Researcher: The target is a Pseudomonas type II and III secretion system protein, or possibly one domain of it. The site is a patch of strands and neighbouring loops, and the binder is an antibody Fv.

Target sequence: MRWKIALLLLASASAASVQAADLKFSSAVDFTKMEVLLKDDQGANPDLVHLSVALAPAATERARAISLEALGQPLNLSINGQHISTGTVRSELGGELRITMSRSVAKRLLPTLID

Starting heavy and light chains: VH: QVQLVQSGAEVKKPGSSVKVSCKASGGSIISLAISWVRQAPGQGLEWMGWIVPVIGAINYAQKFQGRVIITADESSNTAYMELNSLKSEDTAVYYCAKDPRDYNFVIFKVNAFAFDIWGQGTMVTVSS VL: DIVLTQTPLSLPVSLGDQASISCRSSQSLVTIFGNNALHWYLQKPGQSPKLLIYKASNRHSGVPDRFSGSGSGTDFTLKISRVEAEDLGVYFCSQSLQWPNVTFGAGTKLELK

Predicted starting complex, target first:
């Protein structure tokens, strides 16, 4: 398995010269269940979309290991080749996750989830 | 351990607004999910809305949509709930409360949305 | 919104009694993860609510093992095996299936006979 820490040449937004870790999912292999709420009239921020996922066992361990190693450091998240976001890992990930994304990212991602 | 300390009791006239504060200590408000829950005298609990600053999430219960504004200020480590166009039936104790787990930016473990830490409550009395 | 119906609304007991409180949901509370988005709180007079049970059956840290939660889907029960004076107050169930929307039951007052 080849894990690339995002090149040290691309420092995180904190101006630190720390390589970002990569967490990459393939929904066909890695997601055993997924759910998205596409519309919520109660939301104050209409640009947000939330995806809930249950991970397969191997993907759960991968997410746990990568997030633990990257605690306090930036993490690049991608799904099906689509970049979702980069942010600081504050806690260990597990097999039952929520993923928040912009509407524009969701428009690119969601069609790929039903293939 | 996180603690939530709320602003003091308020007496308001109908038609006015109130803004209740909820200061966090022992943790950063940026990564918390803060909900506001009210309880009219002798009545049950009613969820009003929430904010999760790190993911930019803000949602309001339908009953309060258009009258409630929930905000957070990272520099003071404080969340706020403002309720506008007050009526006598808005007389209640207002609580802030948090979900058990800290939130990550964008990707996080599913939280229970079971409130493990509550502020002490703020009595708001609306009378003419 | 999901409606939670608690019964009874008032439950008189003697100290040492077993107590049982019901919460019924208008919709199934089972999540895609197979757990139940149903939680229990105790509010003592003049105090903020305290979390007792989350996800139907998990005791929150520091909650005595005389408290237990059970049920799935639409029907849930909180049991207290031996009521103590410190257990008196109002018990609320809540649901979080429609995250972030939370609704509460009307409450069950546990009080001395």
């Amino acid at each position: 398995m080849r894990w690339k820490i995002a090149l040290l040449l691309l420092a995180s937004a904190s101006a630190a010269s720390v390589q970002a870790a990569d967490l990459k999912f393939s929904s066909a292999v890695d997601f055993t269940k997924m759910e998205v709420l596409l519309k919520d009239d109660q939301g104050a921020n209409p640009d947000l979309v939330h995806l809930s996922v249950a991970l397969a066992p191997a993907a759960t361990e991968r997410a746990r290991a990568i997030s633990l190693e990257a605690l306090g450091q930036p993490l690049n998240l991608s799904i099906n080749g689509q970049h979702i976001s980069t942010g600081t890992v504050r806690s260990e990930l597990g097999g039952e996750l929520r993923i928040t994304m912009s509407r524009s990212v969701a428009k690119r991602l969601l069609p790929t989830l039903i293939d | 351990q996180v603690q939530l300390v709320q602003s003091g009791a308020e007496v308001k006239k109908p038609g006015s607004s109130v803004k209740v504060s909820c200061k966090a200590s022992g943790g950063s408000i940026i990564s918390l999910a803060i909900s506001w829950v009210r309880q009219a005298p002798g009545q049950g609990l009613e969820w009003m809305g929430w904010i999760v600053p790190v993911i930019g999430a803000i949602n309001y219960a339908q009953k309060f949509q258009g009258r409630v504004i929930i905000t957070a200020d990272e520099s003071s480590n404080t969340a706020y709930m403002e309720l506008n166009s007050l009526k006598s039936e808005d007389t209640a104790v207002y609580y802030c409360a948090k979900d058990p787990r800290d939130y990550n930016f964008v990707i996080f473990k599913v939280n229970a949305f079971a409130f493990d830490i509550w502020g002490q409550g703020t009595m708001v009395t609306v009378s003419s | 919104d999901i409606v939670l119906t608690q019964t009874p609304l008032s439950l008189p007991v003697s100290l040492g009694d077993q107590a049982s409180i019901s919460c019924r949901s208008s919709q199934s509370l089972v999540t895609i993860f197979g757990n139940n988005a149903l939680h229990w709180y105790l509010q003592k007079p003049g105090q903020s609510p305290k979390l007792l049970i989350y996800k139907a059956s998990n005791r929150h840290s520091g909650v005595p093992d005389r408290f237990s939660g059970s049920g799935s889907g639409t029907d849930f029960t909180l049991k207290i095996s031996r009521v103590e004076a410190e257990d008196l107050g109002v018990y609320f169930c809540s649901q979080s299936l429609q995250w972030p929307n939370v609704t509460f039951g009307a409450g069950t007052k546990l009080e001395l006979k």

Modeller: Numbering runs sequentially along each chain; binder residues are marked heavy or light, and the others are the target's. All structures and binding effects here are computed estimates, untested by experiment.

Researcher: Assume asparagine in place of heavy Lys109, which rests against the target's Leu93 and Gly94 in CDR-H3. Is binding predicted to drop?

Modeller: No, it's predicted to rise, and this design becomes the current lead. Asparagine keeps the Leu93 contact and hydrogen-bonds to the backbone of Glu92 and Gly94. A short amide probably suits this loop's exposed backbone better than a long, flexible lysine.

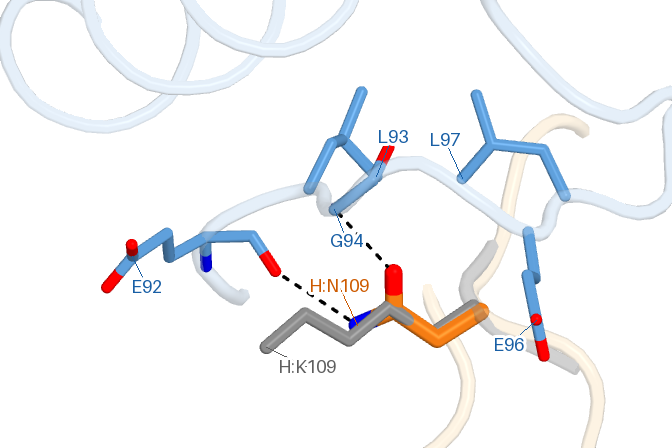
Asparagine in place of heavy Lys109 near Glu92, Leu93 and Gly94, with the old side chain gray, the new one orange and target residues blue. Each close-up shows one of several predicted models, with close polar atoms joined by dashes; the text goes by what most predictions agree on, which may be fewer bonds.

Researcher: Take isoleucine in place of both heavy Val54 and heavy Phe105, with histidine in place of light Phe33. The valine touches Arg90, the heavy ring covers Leu75 and Ser85 to Gly87, and the light ring meets Val53, Ala54 and Glu96. Gain, loss or neutral?

Modeller: A large predicted loss. No reliable bound arrangement emerges, so there are no new contacts to interpret. Giving up both phenylalanines may remove too much nonpolar cover, but no mutation can be singled out.

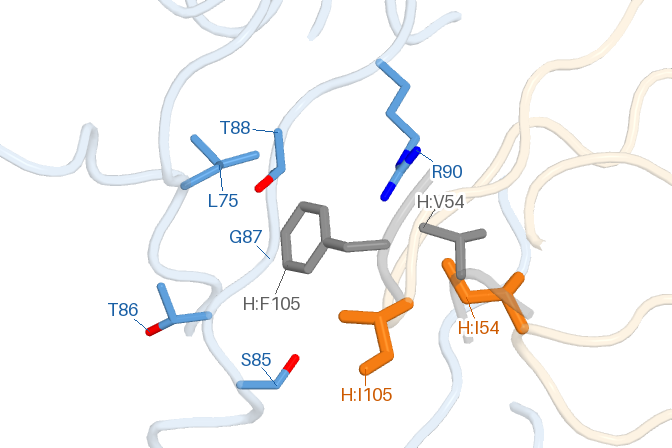
Isoleucine in place of heavy Phe105 and heavy Val54, with Leu75, Ser85 to Thr88 and Arg90.

Researcher: What would you expect from leucine in place of heavy Phe108, tyrosine in place of heavy Phe113 and leucine in place of light Asn101? The first lies against Arg98 and pairs with its backbone; the others graze Arg98 and Gln42, respectively.

Modeller: Expect weaker binding, likely. Heavy Leu108 keeps the backbone bond but loses the packing against Arg98, and heavy Ile107 loses Ile99. The other two remain marginal. An aromatic face suits arginine's flat, charged group, so the missing ring is a plausible cause.

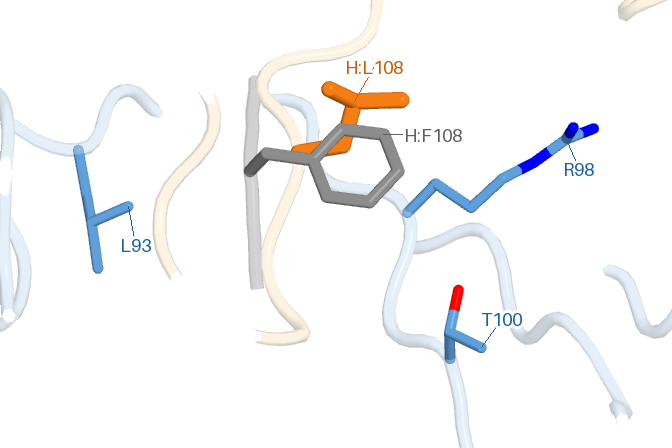
Leucine in place of heavy Phe108, with Leu93, Arg98 and Thr100.

Researcher: Give me a call on threonine in place of heavy Asp102 and tryptophan in place of light Asn101. The old residues only brush Ser91 and Gln42, respectively.

Modeller: Cut; predicted binding worsens. Threonine contacts Arg90 and Ser91, adding a backbone hydrogen bond, while tryptophan just skims Asp40. Those contacts don't explain the decline, though removing a negative charge near Arg90 may contribute.

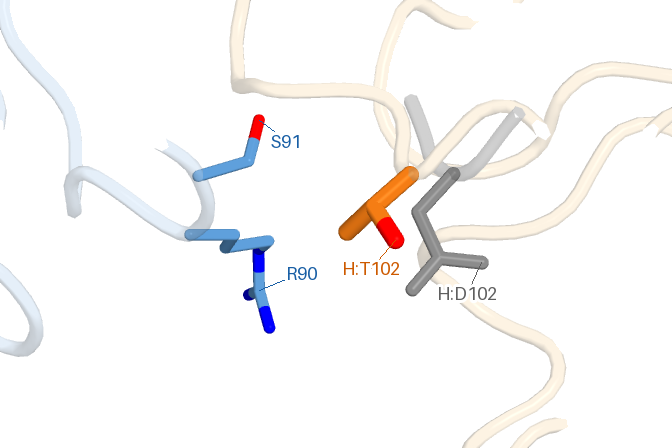
Threonine in place of heavy Asp102, beside Arg90 and Ser91.

Researcher: Heavy Ile55, in CDR-H2, makes glancing contact with Thr100. How does tyrosine in its place alter recognition?

Modeller: Modelled recognition worsens sharply. Tyrosine gains nothing at Thr100, while heavy Asn104 loses its bonds to the backbone of Arg90 and Ser91, and light Trp99 leaves His50. The larger ring may disturb how neighbouring loops sit.

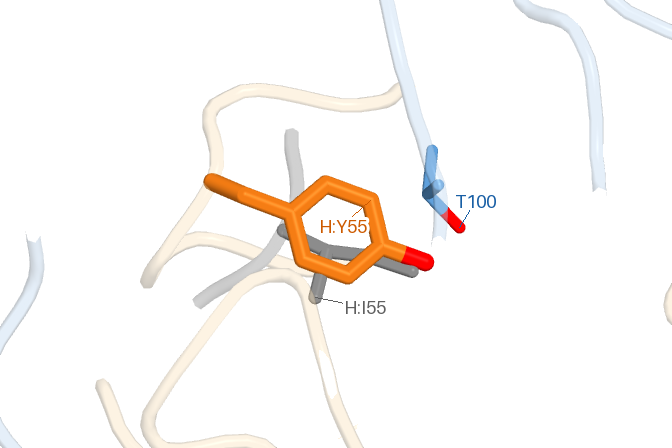
Tyrosine in place of heavy Ile55, near Thr100.

Researcher: Is tryptophan in place of heavy Ser31, with glutamate in place of heavy Asn109, an upgrade or a downgrade? The serine grazes Arg90; the asparagine holds the Glu92 to Gly94 loop.

Modeller: A predicted downgrade. Tryptophan settles against Arg90, and heavy Asp102 forms a salt bridge there. But glutamate loses the loop's hydrogen bonds, and heavy Ile107 and heavy Val110 lose packing. Glutamate cannot donate to backbone carbonyls and brings negative charge near Glu96, making it the likelier culprit.

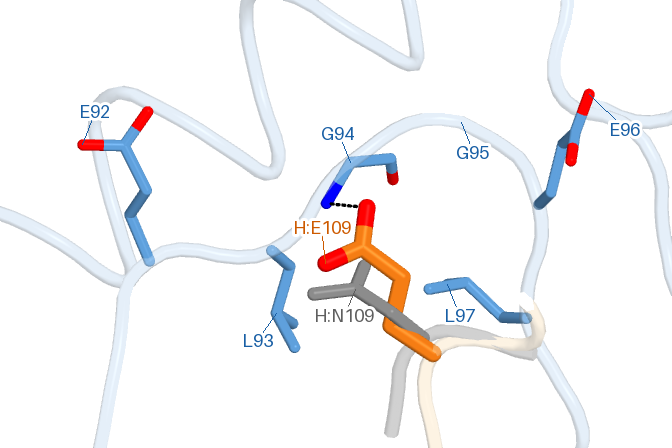
Glutamate in place of heavy Asn109, with Glu92 to Leu97.

Researcher: Assume glycine in place of heavy Val106, tyrosine in place of heavy Phe108 and tyrosine in place of light Trp99. The valine touches Ser85 and Thr100, both rings meet Arg98, and the tryptophan also reaches His50. Is binding predicted to drop?

Modeller: No, it's predicted to rise, so all three enter the current lead. Heavy Gly106 keeps the backbone bond to Thr100 despite having no side chain. Heavy Tyr108 retains Arg98 and adds a hydrogen bond to Thr100, and light Tyr99 keeps Arg98 but releases His50. The added hydroxyl on the heavy chain may help, though the mutations aren't separated.

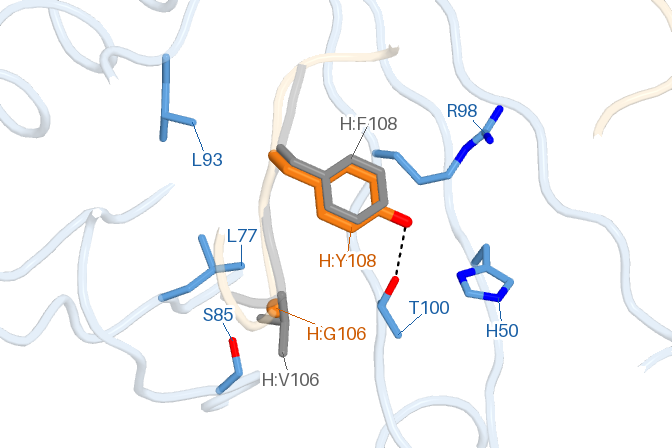
Tyrosine in place of heavy Phe108 and glycine in place of heavy Val106, with Ser85, Arg98 and Thr100.

Researcher: Now tryptophan in place of heavy Ser31, valine in place of heavy Ile58 and leucine in place of heavy Asp102. The serine brushes Arg90, the isoleucine lies on Ala44 and pairs with its backbone, and the aspartate brushes Ser91. Gain, loss or neutral?

Modeller: Loss, and a large one in the prediction. Valine preserves the Ala44 contacts and tryptophan meets Arg90, but leucine hardly engages, and heavy Tyr108 loses its Thr100 bond. Trading polar groups for hydrophobic ones around Arg90 may be unfavourable.

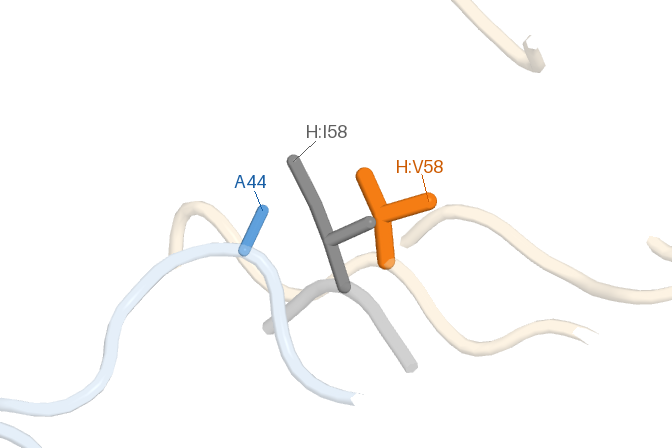
Valine in place of heavy Ile58, beside Ala44.

Researcher: Heavy Gly106 bonds to Thr100 through its backbone. What would you expect from tyrosine in its place?

Modeller: Expect weaker binding, probably. The ring spreads over Leu75, Leu77 and Ser85 to Gly87, even hydrogen-bonding to Leu75's backbone, yet heavy Tyr108 loses its bond to Thr100. Bulk here may shift the loop at a cost the extra contacts don't repay.

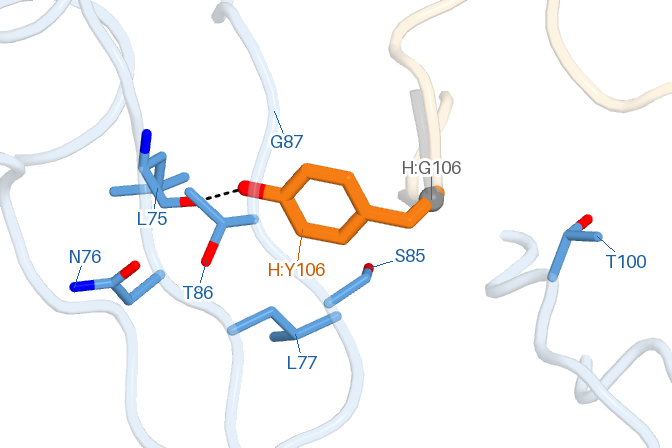
Tyrosine in place of heavy Gly106, with Leu75, Leu77, Ser85 to Gly87 and Thr100.

Researcher: Your call on arginine in place of heavy Gly56, and serine in place of both heavy Asn109 and light Ile32? The glycine bonds to Asn45, the asparagine holds Glu92 to Gly94, and the isoleucine bonds to Lys33 and touches Glu35 and Ser52.

Modeller: Cut; predicted binding falls steeply. The Asn45 and Lys33 bonds survive, and light Ser32 swaps its packing for a hydrogen bond to Glu35. Heavy Ser109 holds only Gly94, and heavy Tyr108 loses Thr100. The serines may simply be too small, though the arginine could also contribute.

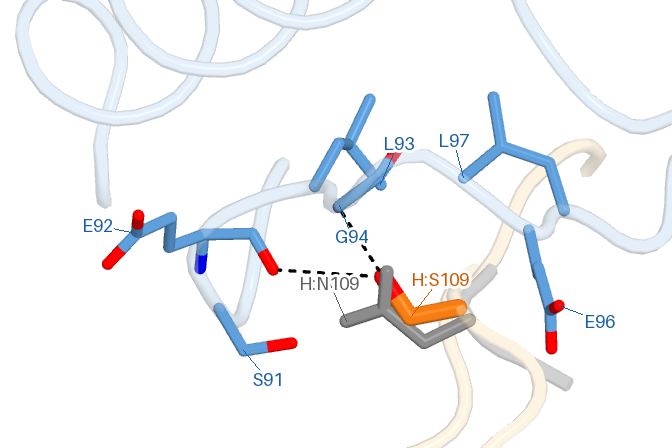
Serine in place of heavy Asn109, with Glu92, Leu93 and Gly94.

Researcher: Heavy Tyr108 lies against Arg98, pairs with its backbone and hydrogen-bonds to Thr100. How does methionine in its place alter recognition?

Modeller: Predicted recognition is much worse. Methionine keeps the Arg98 contacts but loses the Thr100 bond, and small gains elsewhere don't compensate. As this mutation stands alone, it suggests that the position needs the ring, the hydroxyl or both.

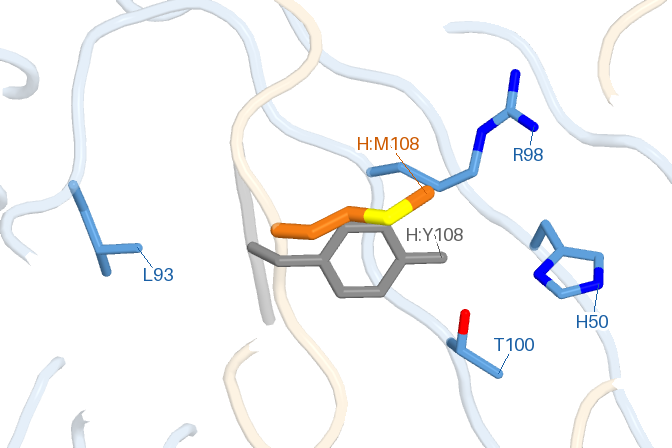
Methionine in place of heavy Tyr108, with Arg98 and Thr100.

Researcher: Upgrade or downgrade: methionine in place of heavy Asn104 and tryptophan in place of light Tyr99? The asparagine touches Val89 and Arg90, bonding to the latter's backbone, and the tyrosine meets Arg98.

Modeller: A downgrade, as modelled. Methionine extends to Leu75 and Thr88 but gives up the hydrogen bond. Tryptophan only skims Arg98, and heavy Tyr108 loses Thr100. Extra nonpolar contact apparently doesn't cover those losses, and either mutation could be responsible.

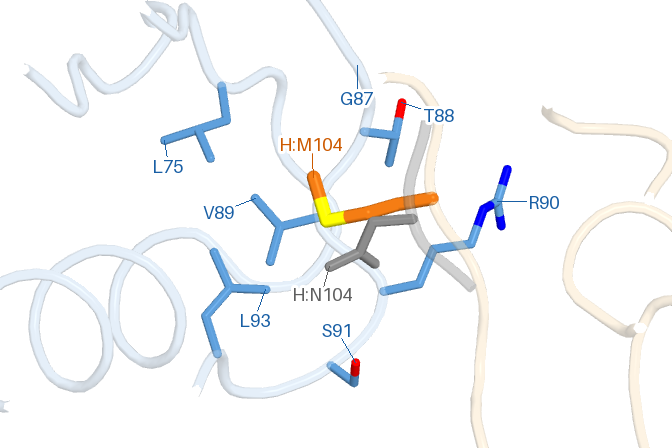
Methionine in place of heavy Asn104, with Leu75, Thr88, Val89 and Arg90.

Researcher: Assume asparagine in place of heavy Ser31 and histidine in place of light Asn35. These CDR1 residues just reach Arg90 and Glu96, respectively. Is binding predicted to drop?

Modeller: No, it's predicted to rise, and both join the current lead. Heavy Asn31 now sits against Arg90 and hydrogen-bonds to it, and light His35 does the same with Glu96. Slightly larger polar side chains seem to close gaps to these charged partners, though their separate shares are unknown.

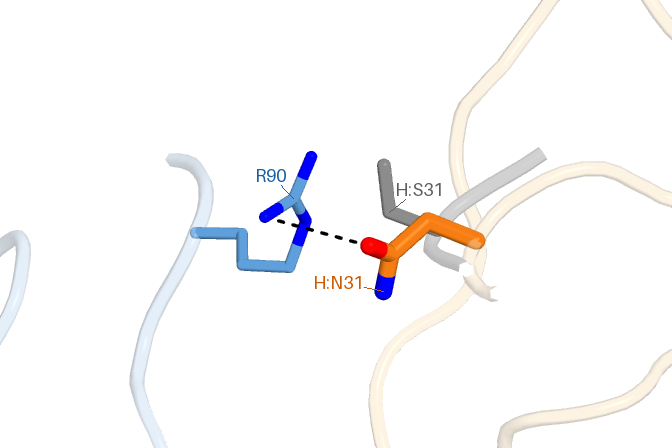
Asparagine in place of heavy Ser31, beside Arg90.

Researcher: Light Val102, in CDR-L3, has no persistent target contact. Is tryptophan in its place a gain, a loss or neutral?

Modeller: A predicted loss. Tryptophan doesn't reach the target either, so contacts offer no explanation. Its bulk might disturb the antibody's own packing.

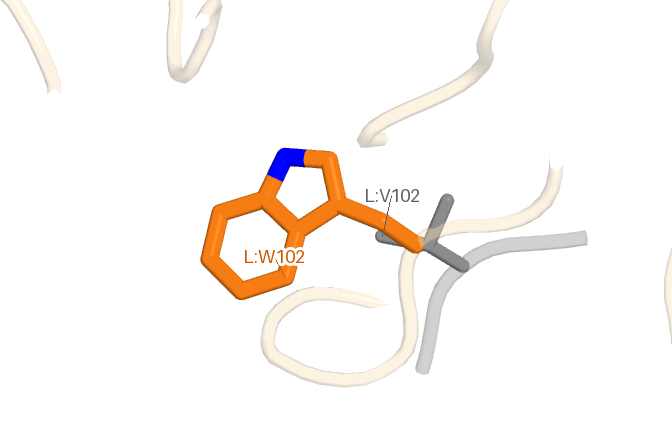
Tryptophan in place of light Val102, with no target residue close enough to draw.

Researcher: What would you expect from that same tryptophan in place of light Val102, plus methionine in place of light Pro100, which grazes Asp40?

Modeller: Expect weaker binding, likely. Methionine only brushes Gln42, and tryptophan stays clear of the target. Light Tyr99 gains Leu37, while heavy Asp102 loses the salt bridge it makes to Arg90 in the current lead. Since the tryptophan is unfavourable alone, it could account for this.

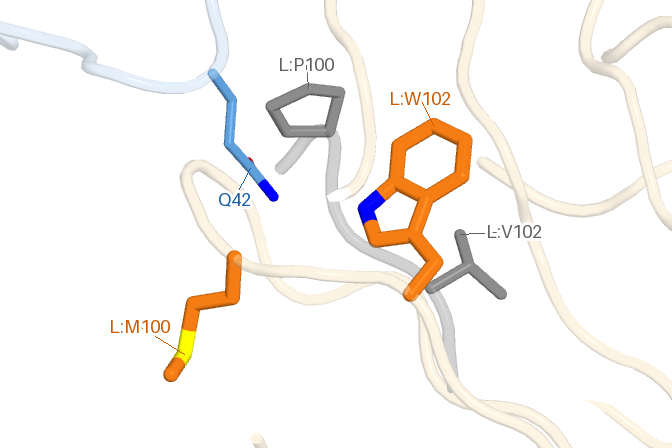
Methionine in place of light Pro100 and tryptophan in place of light Val102, near Gln42, with the old binder laid onto the new pose.

Researcher: Give me a call on asparagine in place of heavy Arg101, a CDR-H3 residue with no lasting target contact.

Modeller: Indifferent; predicted binding is about flat, and the current lead stays. Asparagine makes no steady contact either, although heavy Phe113 now meets Arg98. This side chain probably contributes little directly.

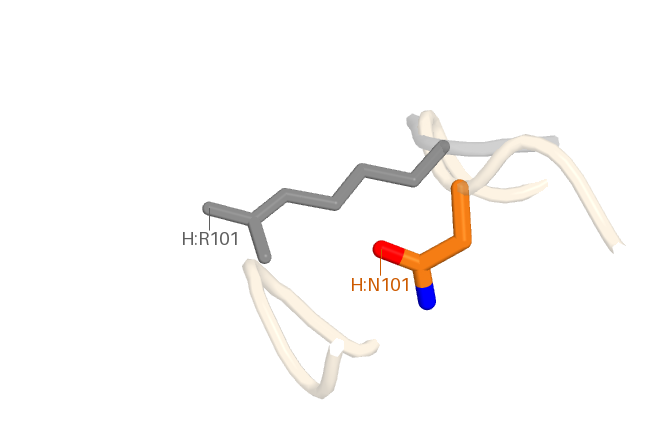
Asparagine in place of heavy Arg101, with no target residue close enough to draw.

Researcher: How does recognition change with asparagine in place of heavy Arg101, together with methionine in place of light Pro100? Of the old pair, only the proline reaches the target, grazing Asp40.

Modeller: Modelled recognition is essentially unchanged, so neither is kept. Methionine skims Gln42. Heavy Asp102 loses its salt bridge, while heavy Asn104 gains a bond to Arg90's backbone, among other shifts that seem to cancel. This further points to light Trp102 as the liability in the previous pairing with methionine.

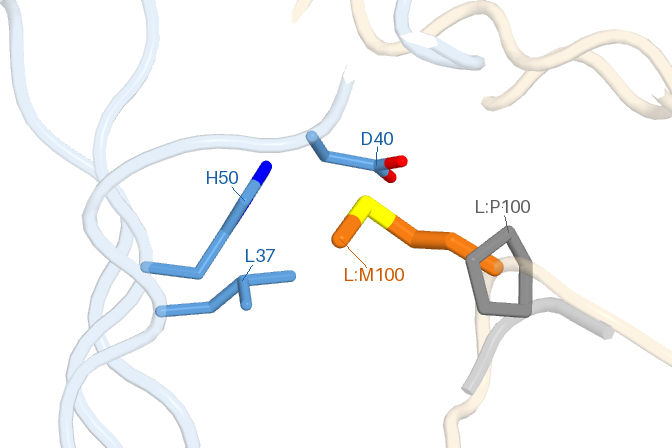
Methionine in place of light Pro100, with Leu37, Asp40 and His50.

Researcher: Which design is best overall?

Modeller: The one carrying heavy Asn31, Gly106, Tyr108 and Asn109 with light His35 and Tyr99. Its predicted binding is far better than the starting design's, and its interface is modelled with confidence.

Its sequences are: VH: QVQLVQSGAEVKKPGSSVKVSCKASGGSIINLAISWVRQAPGQGLEWMGWIVPVIGAINYAQKFQGRVIITADESSNTAYMELNSLKSEDTAVYYCAKDPRDYNFGIYNVNAFAFDIWGQGTMVTVSS VL: DIVLTQTPLSLPVSLGDQASISCRSSQSLVTIFGHNALHWYLQKPGQSPKLLIYKASNRHSGVPDRFSGSGSGTDFTLKISRVEAEDLGVYFCSQSLQYPNVTFGAGTKLELK

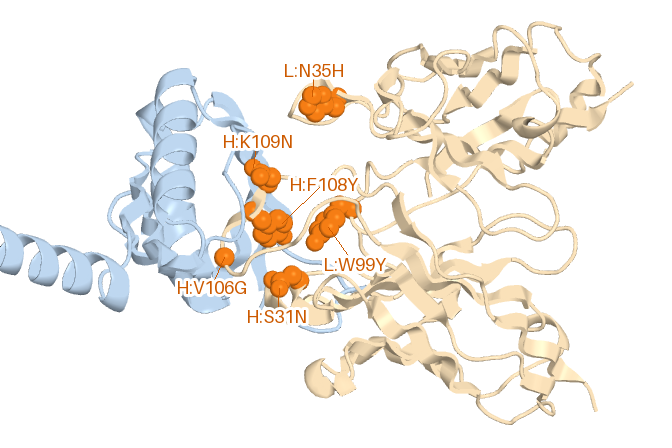
The whole final complex, with the target pale blue, the binder pale orange and side chains that differ from the start as orange spheres.

Researcher: So what does this target want from a binder?

Modeller: The predictions favour a CDR-H3 that pairs, backbone to backbone, with the target's Glu96, Arg98 and Thr100. Along it, they favour a small residue at heavy 106, tyrosine at heavy 108 for Arg98 and Thr100, and asparagine at heavy 109 for the adjoining loop. Heavy Ile107, never varied, supplies hydrophobic contact with Leu77, Leu93, Leu97 and Ile99.

Around that core, the best design meets Arg90 with polar heavy Asn31, Asp102 and Asn104, Glu96 with light His35, and Arg98 with light Tyr99. Heavy residues 56 and 58 to 60 hold the Asp40 to Asn45 loop, while light Ile32 and Phe33 provide nonpolar cover around Ser52 to Ala54.

The predictions argue against large aromatics at heavy 55, heavy 106 and light 102, and against giving up the ring at heavy 108. Less certainly, they disfavour replacing heavy Asn109, removing the phenylalanines at heavy 105 and light 33, or making Arg90's partners hydrophobic. Added contacts alone do not reliably improve predicted binding, especially when existing hydrogen bonds are lost.